Fitting a nanobody to a Cro/C1-type helix-turn-helix domain

A protein surface rich in leucine, phenylalanine and methionine poses a particular problem for a binder. These side chains offer no charges and little hydrogen bonding, so a partner has to match their shape without stranding polar groups away from water. That was the problem for a 121-residue nanobody modelled against a Cro/C1-type helix-turn-helix DNA-binding domain protein from Peptoniphilus. Every binding outcome here was computed from predicted structures, and neither the structures nor the outcomes were measured.

The target sequence, possibly one domain of the protein: MLNILKLKGKVAEQNLNMTSLSKKIGMDKNTLYRKISNDGEKLNLGDIKDICKALELSFEDACTIFMNM

The starting nanobody: QVQLVESGGGVVQPGRSLRLSCAASGFTDSIFLMGWYRQAPGKQRELVARILTVGGLTNYADSVKGRFTISRDNSKNTMYLQMNSLKPEDTAVYYCAAIYVGSGPSGYAHWGQGTQVTVSS

Predicted starting complex, target first:
Amino acid sequence: MLNILKLKGKVAEQNLNMTSLSKKIGMDKNTLYRKISNDGEKLNLGDIKDICKALELSFEDACTIFMNM
Amino acid sequence: QVQLVESGGGVVQPGRSLRLSCAASGFTDSIFLMGWYRQAPGKQRELVARILTVGGLTNYADSVKGRFTISRDNSKNTMYLQMNSLKPEDTAVYYCAAIYVGSGPSGYAHWGQGTQVTVSS
Repeated sequence: MLNILKLKGKVAEQNLNMTSLSKKIGMDKNTLYRKISNDGEKLNLGDIKDICKALELSFEDACTIFMNM
Repeated sequence: QVQLVESGGGVVQPGRSLRLSCAASGFTDSIFLMGWYRQAPGKQRELVARILTVGGLTNYADSVKGRFTISRDNSKNTMYLQMNSLKPEDTAVYYCAAIYVGSGPSGYAHWGQGTQVTVSS
């Protein structure tokens, strides 16, 4: 279950937007939007790894964003 | 469904080391987080260490920081717990746990059978 608000907050914190995030992780912008749809059901572990690296997420932030924990 | 099998427990003297292994089989592709928990007689199960399968970020209980190290094989099939400078209070049954991506806060933690670690002179 994806916490989209927390994700977008971390994106903004890094001076990024969804377009620049997609470029940073090497993903087409439209593909990124599709993957984060429906609580991120189409994100795979590789996508999550790339996002975690690009946003420099802590253990806690990753759990909150991708597990809604 | 994932199956988790712990190994490497035993009886050791204080100050010695043990290395625990957790072999994961079955459906492993969507495991987001793995961890070690322990339960001593008459106590509740407590967190020892956790590792995210992505990026290798780790989280430790204060009581084991600096002494225990969690790691994963790059093949993503086996998790390890290196336990150094063991103390009698580390005596417990150690459990491996896994949580799938998308499971939510209380979701689908899967547990192994446990392996006994006894630290005594």

Residues are numbered sequentially along each chain, without an antibody numbering scheme. In the starting model, the nanobody's CDR2 loop gathered R50, L52, L57 and N59 around target F59, while its V54 lay against target L45 and K49. F32 in CDR1 rested on target C63, F66 and M67, and V101 in CDR3 met target L45. Each round made substitutions in the current lead, meaning the best design so far.

Once N59→L was introduced, the predicted interaction weakened. The CDR2 asparagine had rested against target F59, and although leucine would seem a natural partner for that ring, the variant could not be placed with confidence. The cause therefore stayed unclear.

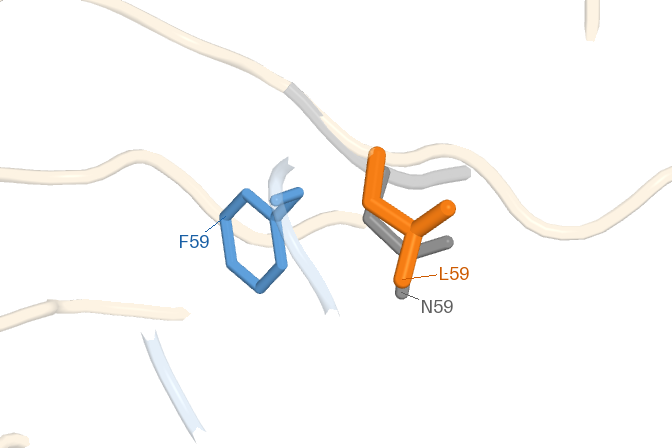
N59→L beside target F59, with the old side chain in gray, the new one in orange and the target in blue. Throughout, dashed lines are the polar contacts of just the one model drawn; a bond that most other predictions lack is treated as absent in the text.

L57→Y + I99→F, when placed in the current lead, shifted predicted binding unfavorably. Binder L57 had lain against target S58 and F59, while I99 in CDR3 had only grazed target M67. No reliable pose emerged with the two aromatic rings, and neither could be blamed alone.

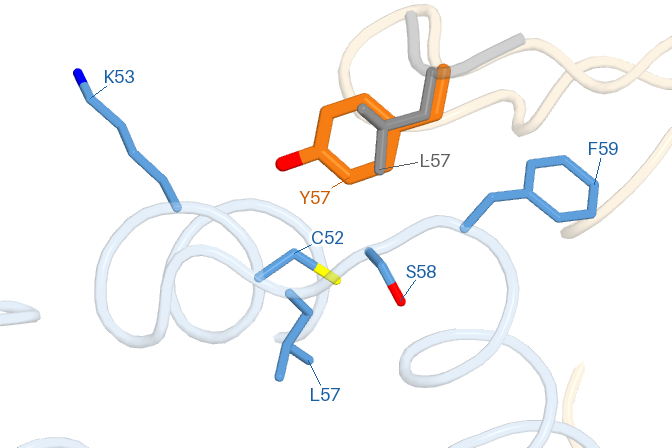
Binder L57→Y with target C52, K53, L57, S58 and F59.

R50→L was a loss for predicted binding. Arginine can lay its long chain and flat charged tip against an aromatic ring, which may be how it suited target F59. The leucine variant's position was uncertain, and the starting design remained the lead.

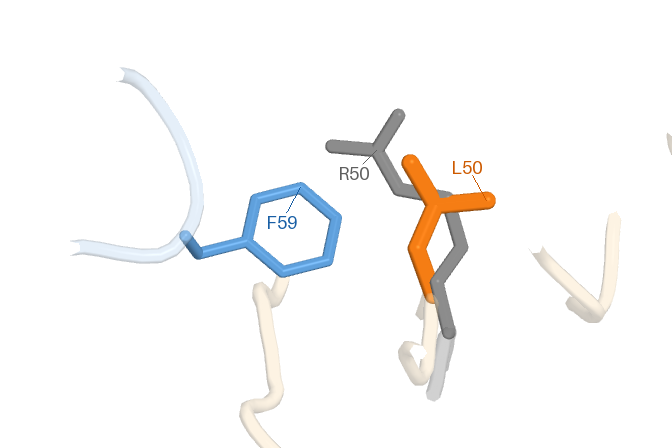
R50→L beside target F59.

With G102→F introduced in CDR3, the modelled interaction strengthened. Glycine had merely brushed target M1 and M67. Phenylalanine settled among target M1, L2, G40, L43 and F66, and its backbone formed hydrogen bonds with the backbones of M1 and F66. Elsewhere, binder F32 reached target A62, and binder L33 and I99 closed on target M67. The ring probably filled a largely nonpolar space that glycine had left empty. This variant became the lead.

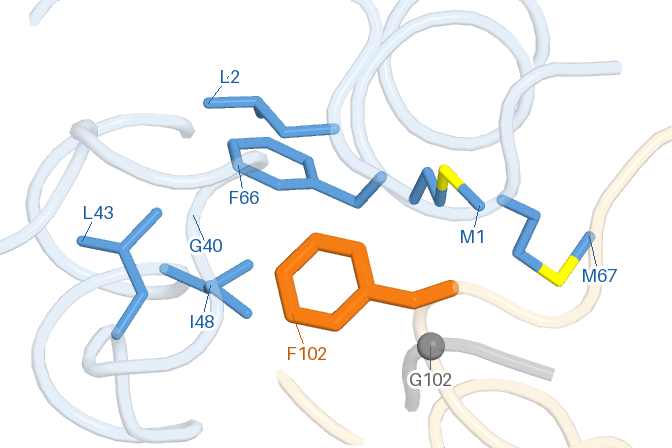
G102→F among target M1, L2, G40, L43, I48, F66 and M67.

I31→W + N59→I, added to that lead, shifted predicted binding sharply for the worse. I31 in CDR1 had scarcely met target L45, whereas binder N59 had sat against target F59. The pair gave no trustworthy pose, so the effects of the bulky tryptophan and the branched isoleucine could not be separated.

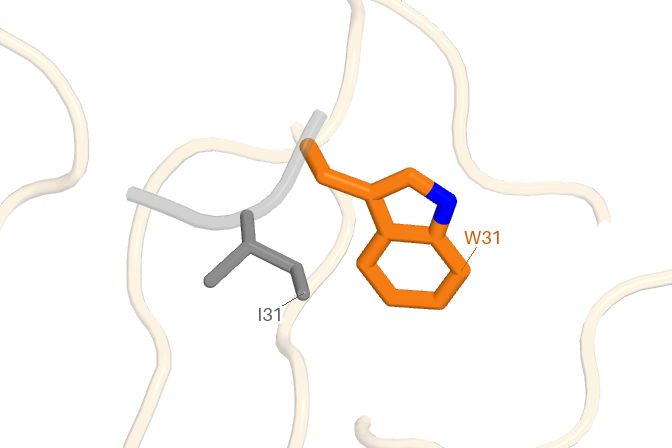
I31→W, with no target residue near enough to be drawn.

R50→W was a large loss for predicted binding. Tryptophan still lay against target F59, and binder L33 even gained a contact with target C63, so the contacts did not explain the drop. With leucine also disfavored here, arginine's charge or flexibility may have mattered.

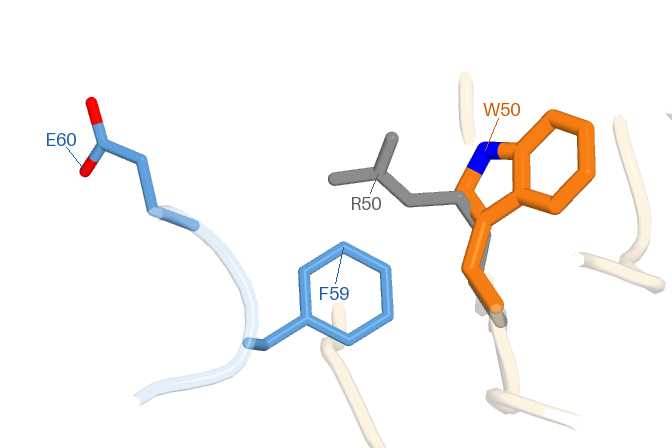
R50→W beside target F59 and E60.

Once S30→R was introduced in CDR1, the predicted interaction grew stronger. Serine had only skimmed target L45, but arginine made a hydrogen bond to the backbone of target L43. Even a hydrophobic residue has a backbone carbonyl to offer, and the longer side chain could apparently reach it. R30 joined F102 in the lead.

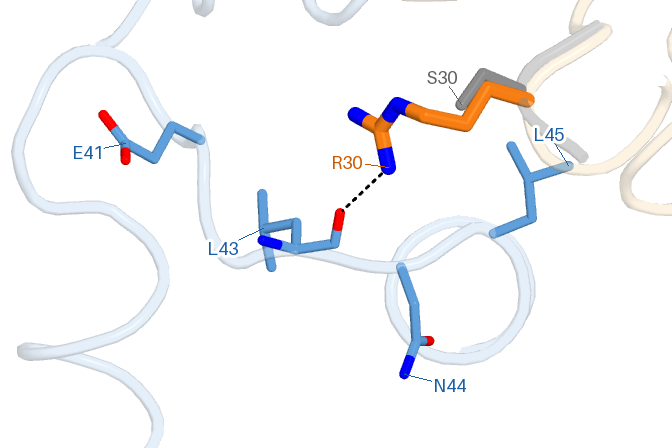
S30→R with target E41, L43, N44 and L45.

L52→Y + G104→M, placed in the current lead, moved predicted binding far in the unfavorable direction. Binder L52 had pressed on target F59, and G104 in CDR3 had shared a backbone hydrogen bond with target M67. Either larger side chain might have crowded its site, but without a dependable pose that remained a guess.

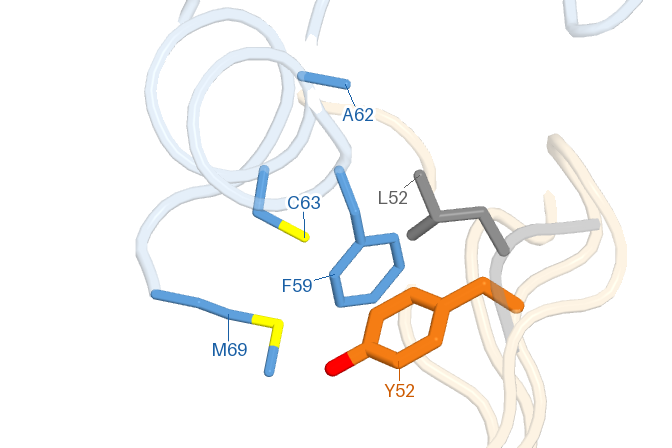
L52→Y with target F59, A62, C63 and M69.

V54→L was a large loss for computed binding. Valine had fitted against target L45, I48 and K49, and leucine kept L45 and K49 but lost I48. Binder L33 also left target F59, and binder V101 left target L45. A new salt bridge from binder R50 to target E60 did not compensate. The longer side chain may have nudged the surfaces out of register.

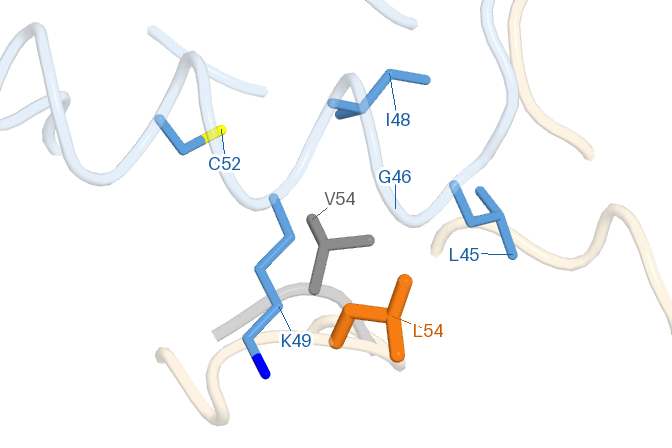
V54→L with target L45, G46, I48, K49 and C52.

After F102→R was introduced, the predicted interaction weakened. Arginine bonded to the backbone of target D39 and lay against target E41, giving up the ring's hydrophobic neighbors and the backbone bonds to target M1 and F66. Binder R30, L33 and V101 lost their contacts with target L43, M67 and F66, respectively. A charged tip seemed poorly suited to the space the ring had occupied.

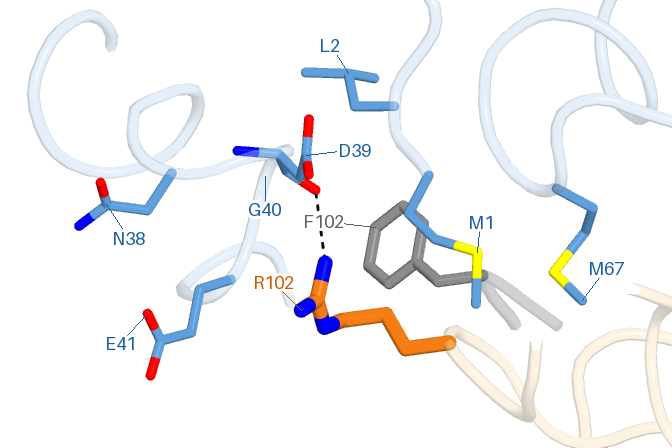
F102→R with target M1, L2, D39, G40 and E41.

T58→F + N59→Y, made in the lead's CDR2, shifted predicted binding unfavorably. Phenylalanine hardly reached target F59, just like the threonine before it, and tyrosine rested on that ring as asparagine had. The added bulk found no new partners, though the contacts did not reveal why it hurt.

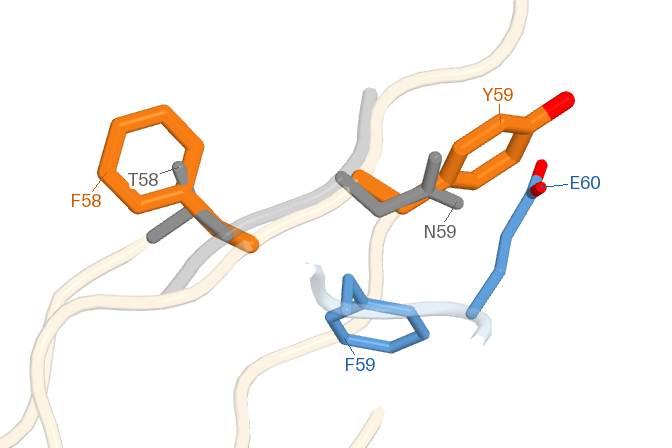
Binder T58→F + N59→Y beside target F59 and E60.

V101→L was a loss for modelled binding. Valine had touched target L45 and F66, and leucine traded F66 for target I48. The hydrogen bond from binder R30 to target L43 also disappeared. As at position 54, one extra carbon appeared to disturb contacts beyond its own.

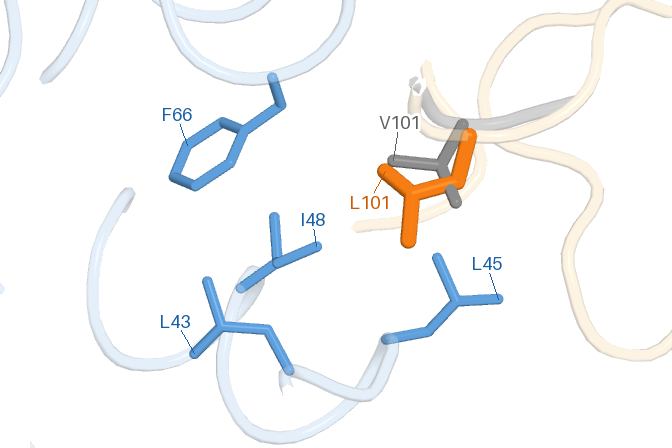
V101→L among target L43, L45, I48 and F66.

Once P105→S was introduced in CDR3, the predicted interaction persisted essentially unaltered. Proline had only brushed target M67 and N68, and serine brushed N68, which suggested a position on the fringe of the interface. The lead kept its proline.

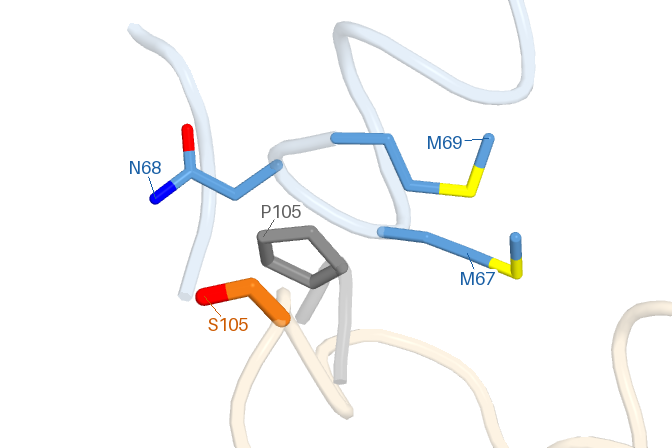
P105→S with target M67, N68 and M69.

F32→R + I99→L, when placed in the current lead, shifted predicted binding steeply downward. Binder F32 had nestled among target I48, A62, C63, F66 and M67, and binder I99 had leaned on M67. The variant had no convincing pose. Putting a charge into that nonpolar patch was the likelier cause, although it was not tested alone.

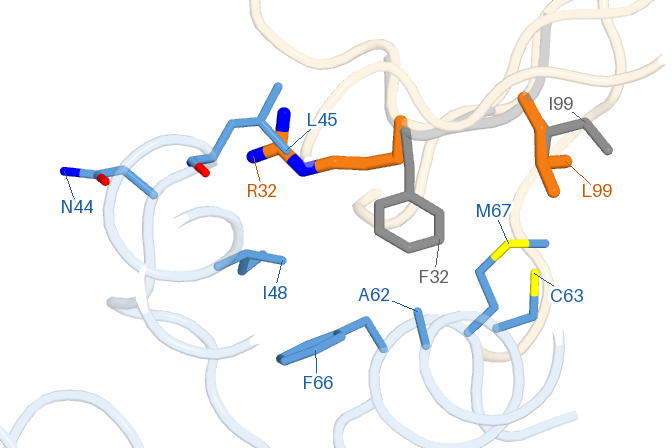
F32→R + I99→L laid onto the earlier design's pose, with target I48, A62, C63, F66 and M67.

L52→I + I99→Q was a gain for predicted binding. Isoleucine kept leucine's contact with target F59, glutamine kept the contact with target M67, and binder L33 slipped off M67. These contacts offered no clear reason for the improvement. Both substitutions were carried into the new lead.

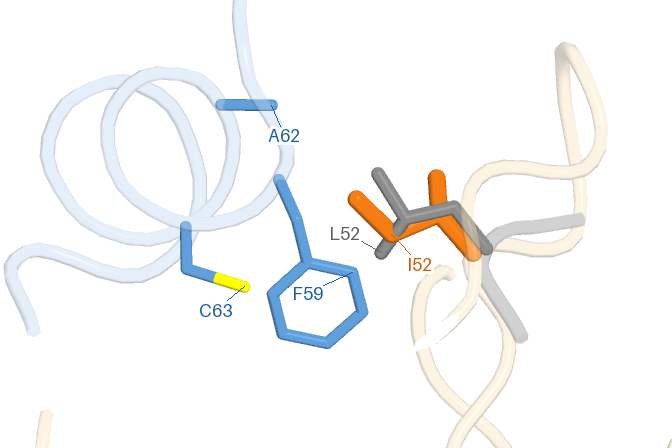
L52→I with target F59, A62 and C63.

With F102→G + G104→N introduced, the computed interaction weakened. Glycine at 102 retained the backbone bonds to target M1 and F66 but lost all of the ring's packing. Asparagine at 104 gave up the backbone bond to target M67 and found no lasting partner, while binder V101 came away from target L45 and F66. The result fitted a role for the ring itself, though position 104 may have shared the cost.

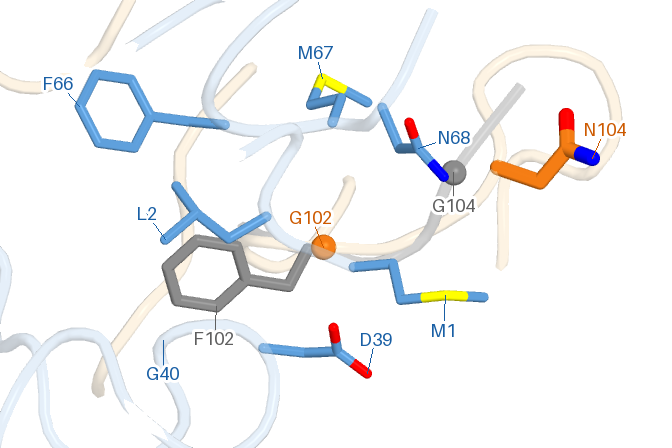
F102→G + G104→N with target M1, L2, G40, F66, M67 and N68.

I52→L + Y100→F, placed in the current lead, left predicted binding about where it was. The restored leucine still met target F59, either ring at CDR3 position 100 only grazed target M67, and binder L33 regained M67. This hinted that Q99 had mattered more than I52 in their joint gain, but the accompanying change at 100 left that unproven. The lead was unchanged.

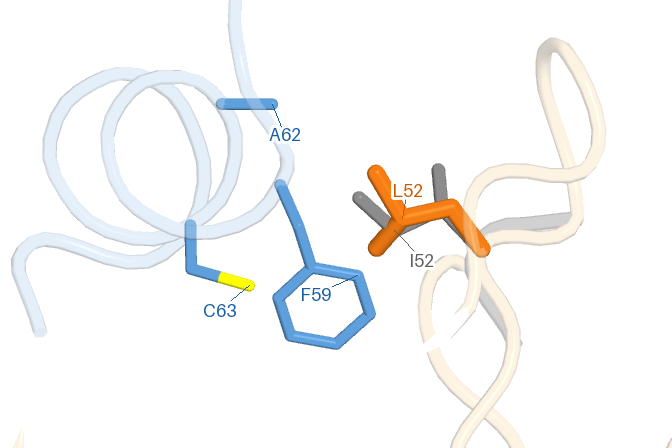
I52→L with target F59, A62 and C63.

S103→K was binding-neutral in the prediction. The CDR3 serine had made glancing contact with target M1 and M67, and lysine did so with M1 alone, while binder P105 lost a contact with target N68. The new charge apparently had little to engage, and it was not kept.

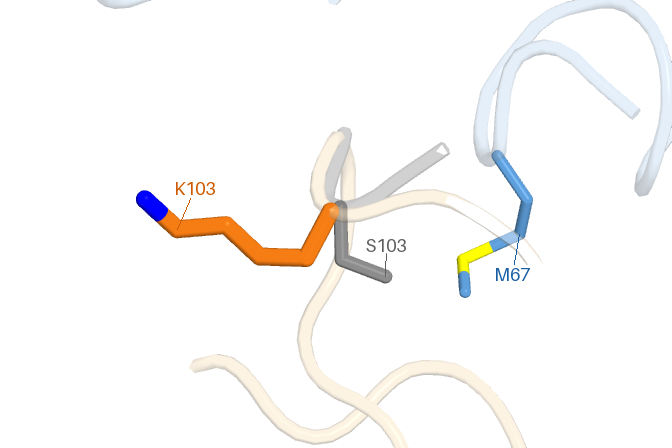
S103→K beside target M67.

Once R30→G + V54→W was introduced, the predicted interaction weakened greatly. Glycine lost the hydrogen bond to target L43 and only skimmed target L45. Tryptophan kept valine's contact with target K49 but exchanged L45 for target C52. Earlier rounds made both substitutions plausible culprits, and neither was adopted.

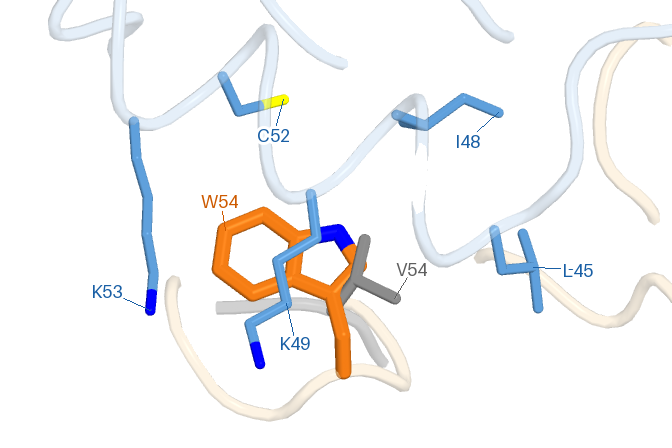
V54→W with target L45, I48, K49, C52 and K53.

The best design overall carried S30→R + L52→I + I99→Q + G102→F. Its predicted binding was far better than that of the starting nanobody, and its interface was modelled with moderate confidence.

Its sequence: QVQLVESGGGVVQPGRSLRLSCAASGFTDRIFLMGWYRQAPGKQRELVARIITVGGLTNYADSVKGRFTISRDNSKNTMYLQMNSLKPEDTAVYYCAAQYVFSGPSGYAHWGQGTQVTVSS

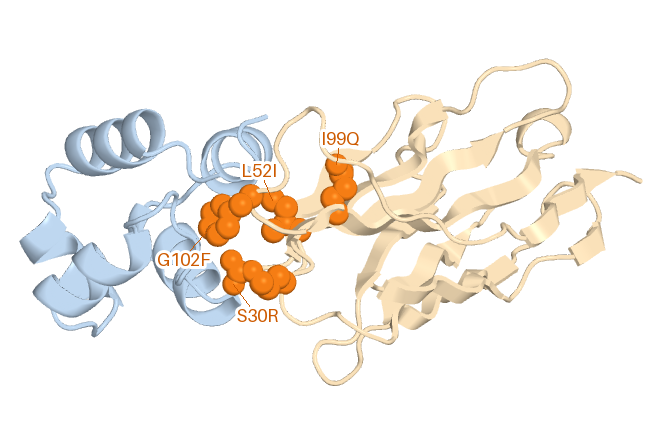
The whole final complex, with the target in pale blue, the binder in pale orange and the side chains that differ from the start as orange spheres.

For this target, the predictions favored a binder with two aromatic anchors: F32 against the helical patch of target I48, A62, C63, F66 and M67, and F102 among target M1, L2, L43, I48 and F66. They also favored hydrogen bonds to the target's backbone, made by a long donor such as arginine at binder position 30 and by the CDR3 backbone at 102 and glycine 104. Near target L45, compact valines at binder positions 54 and 101 did better than leucines. Around target F59, the preferred binder residues were R50, leucine or isoleucine at 52, L57 and N59. Glutamine at 99 sat comfortably against target M67, while positions 100, 103 and 105 tolerated the changes tried.

The predictions argued against putting a charge at either aromatic anchor, enlarging the valines, or replacing binder R50 or N59 with more hydrophobic residues. Extra nonpolar bulk helped predicted binding only at position 102, where a glycine had apparently left room for it.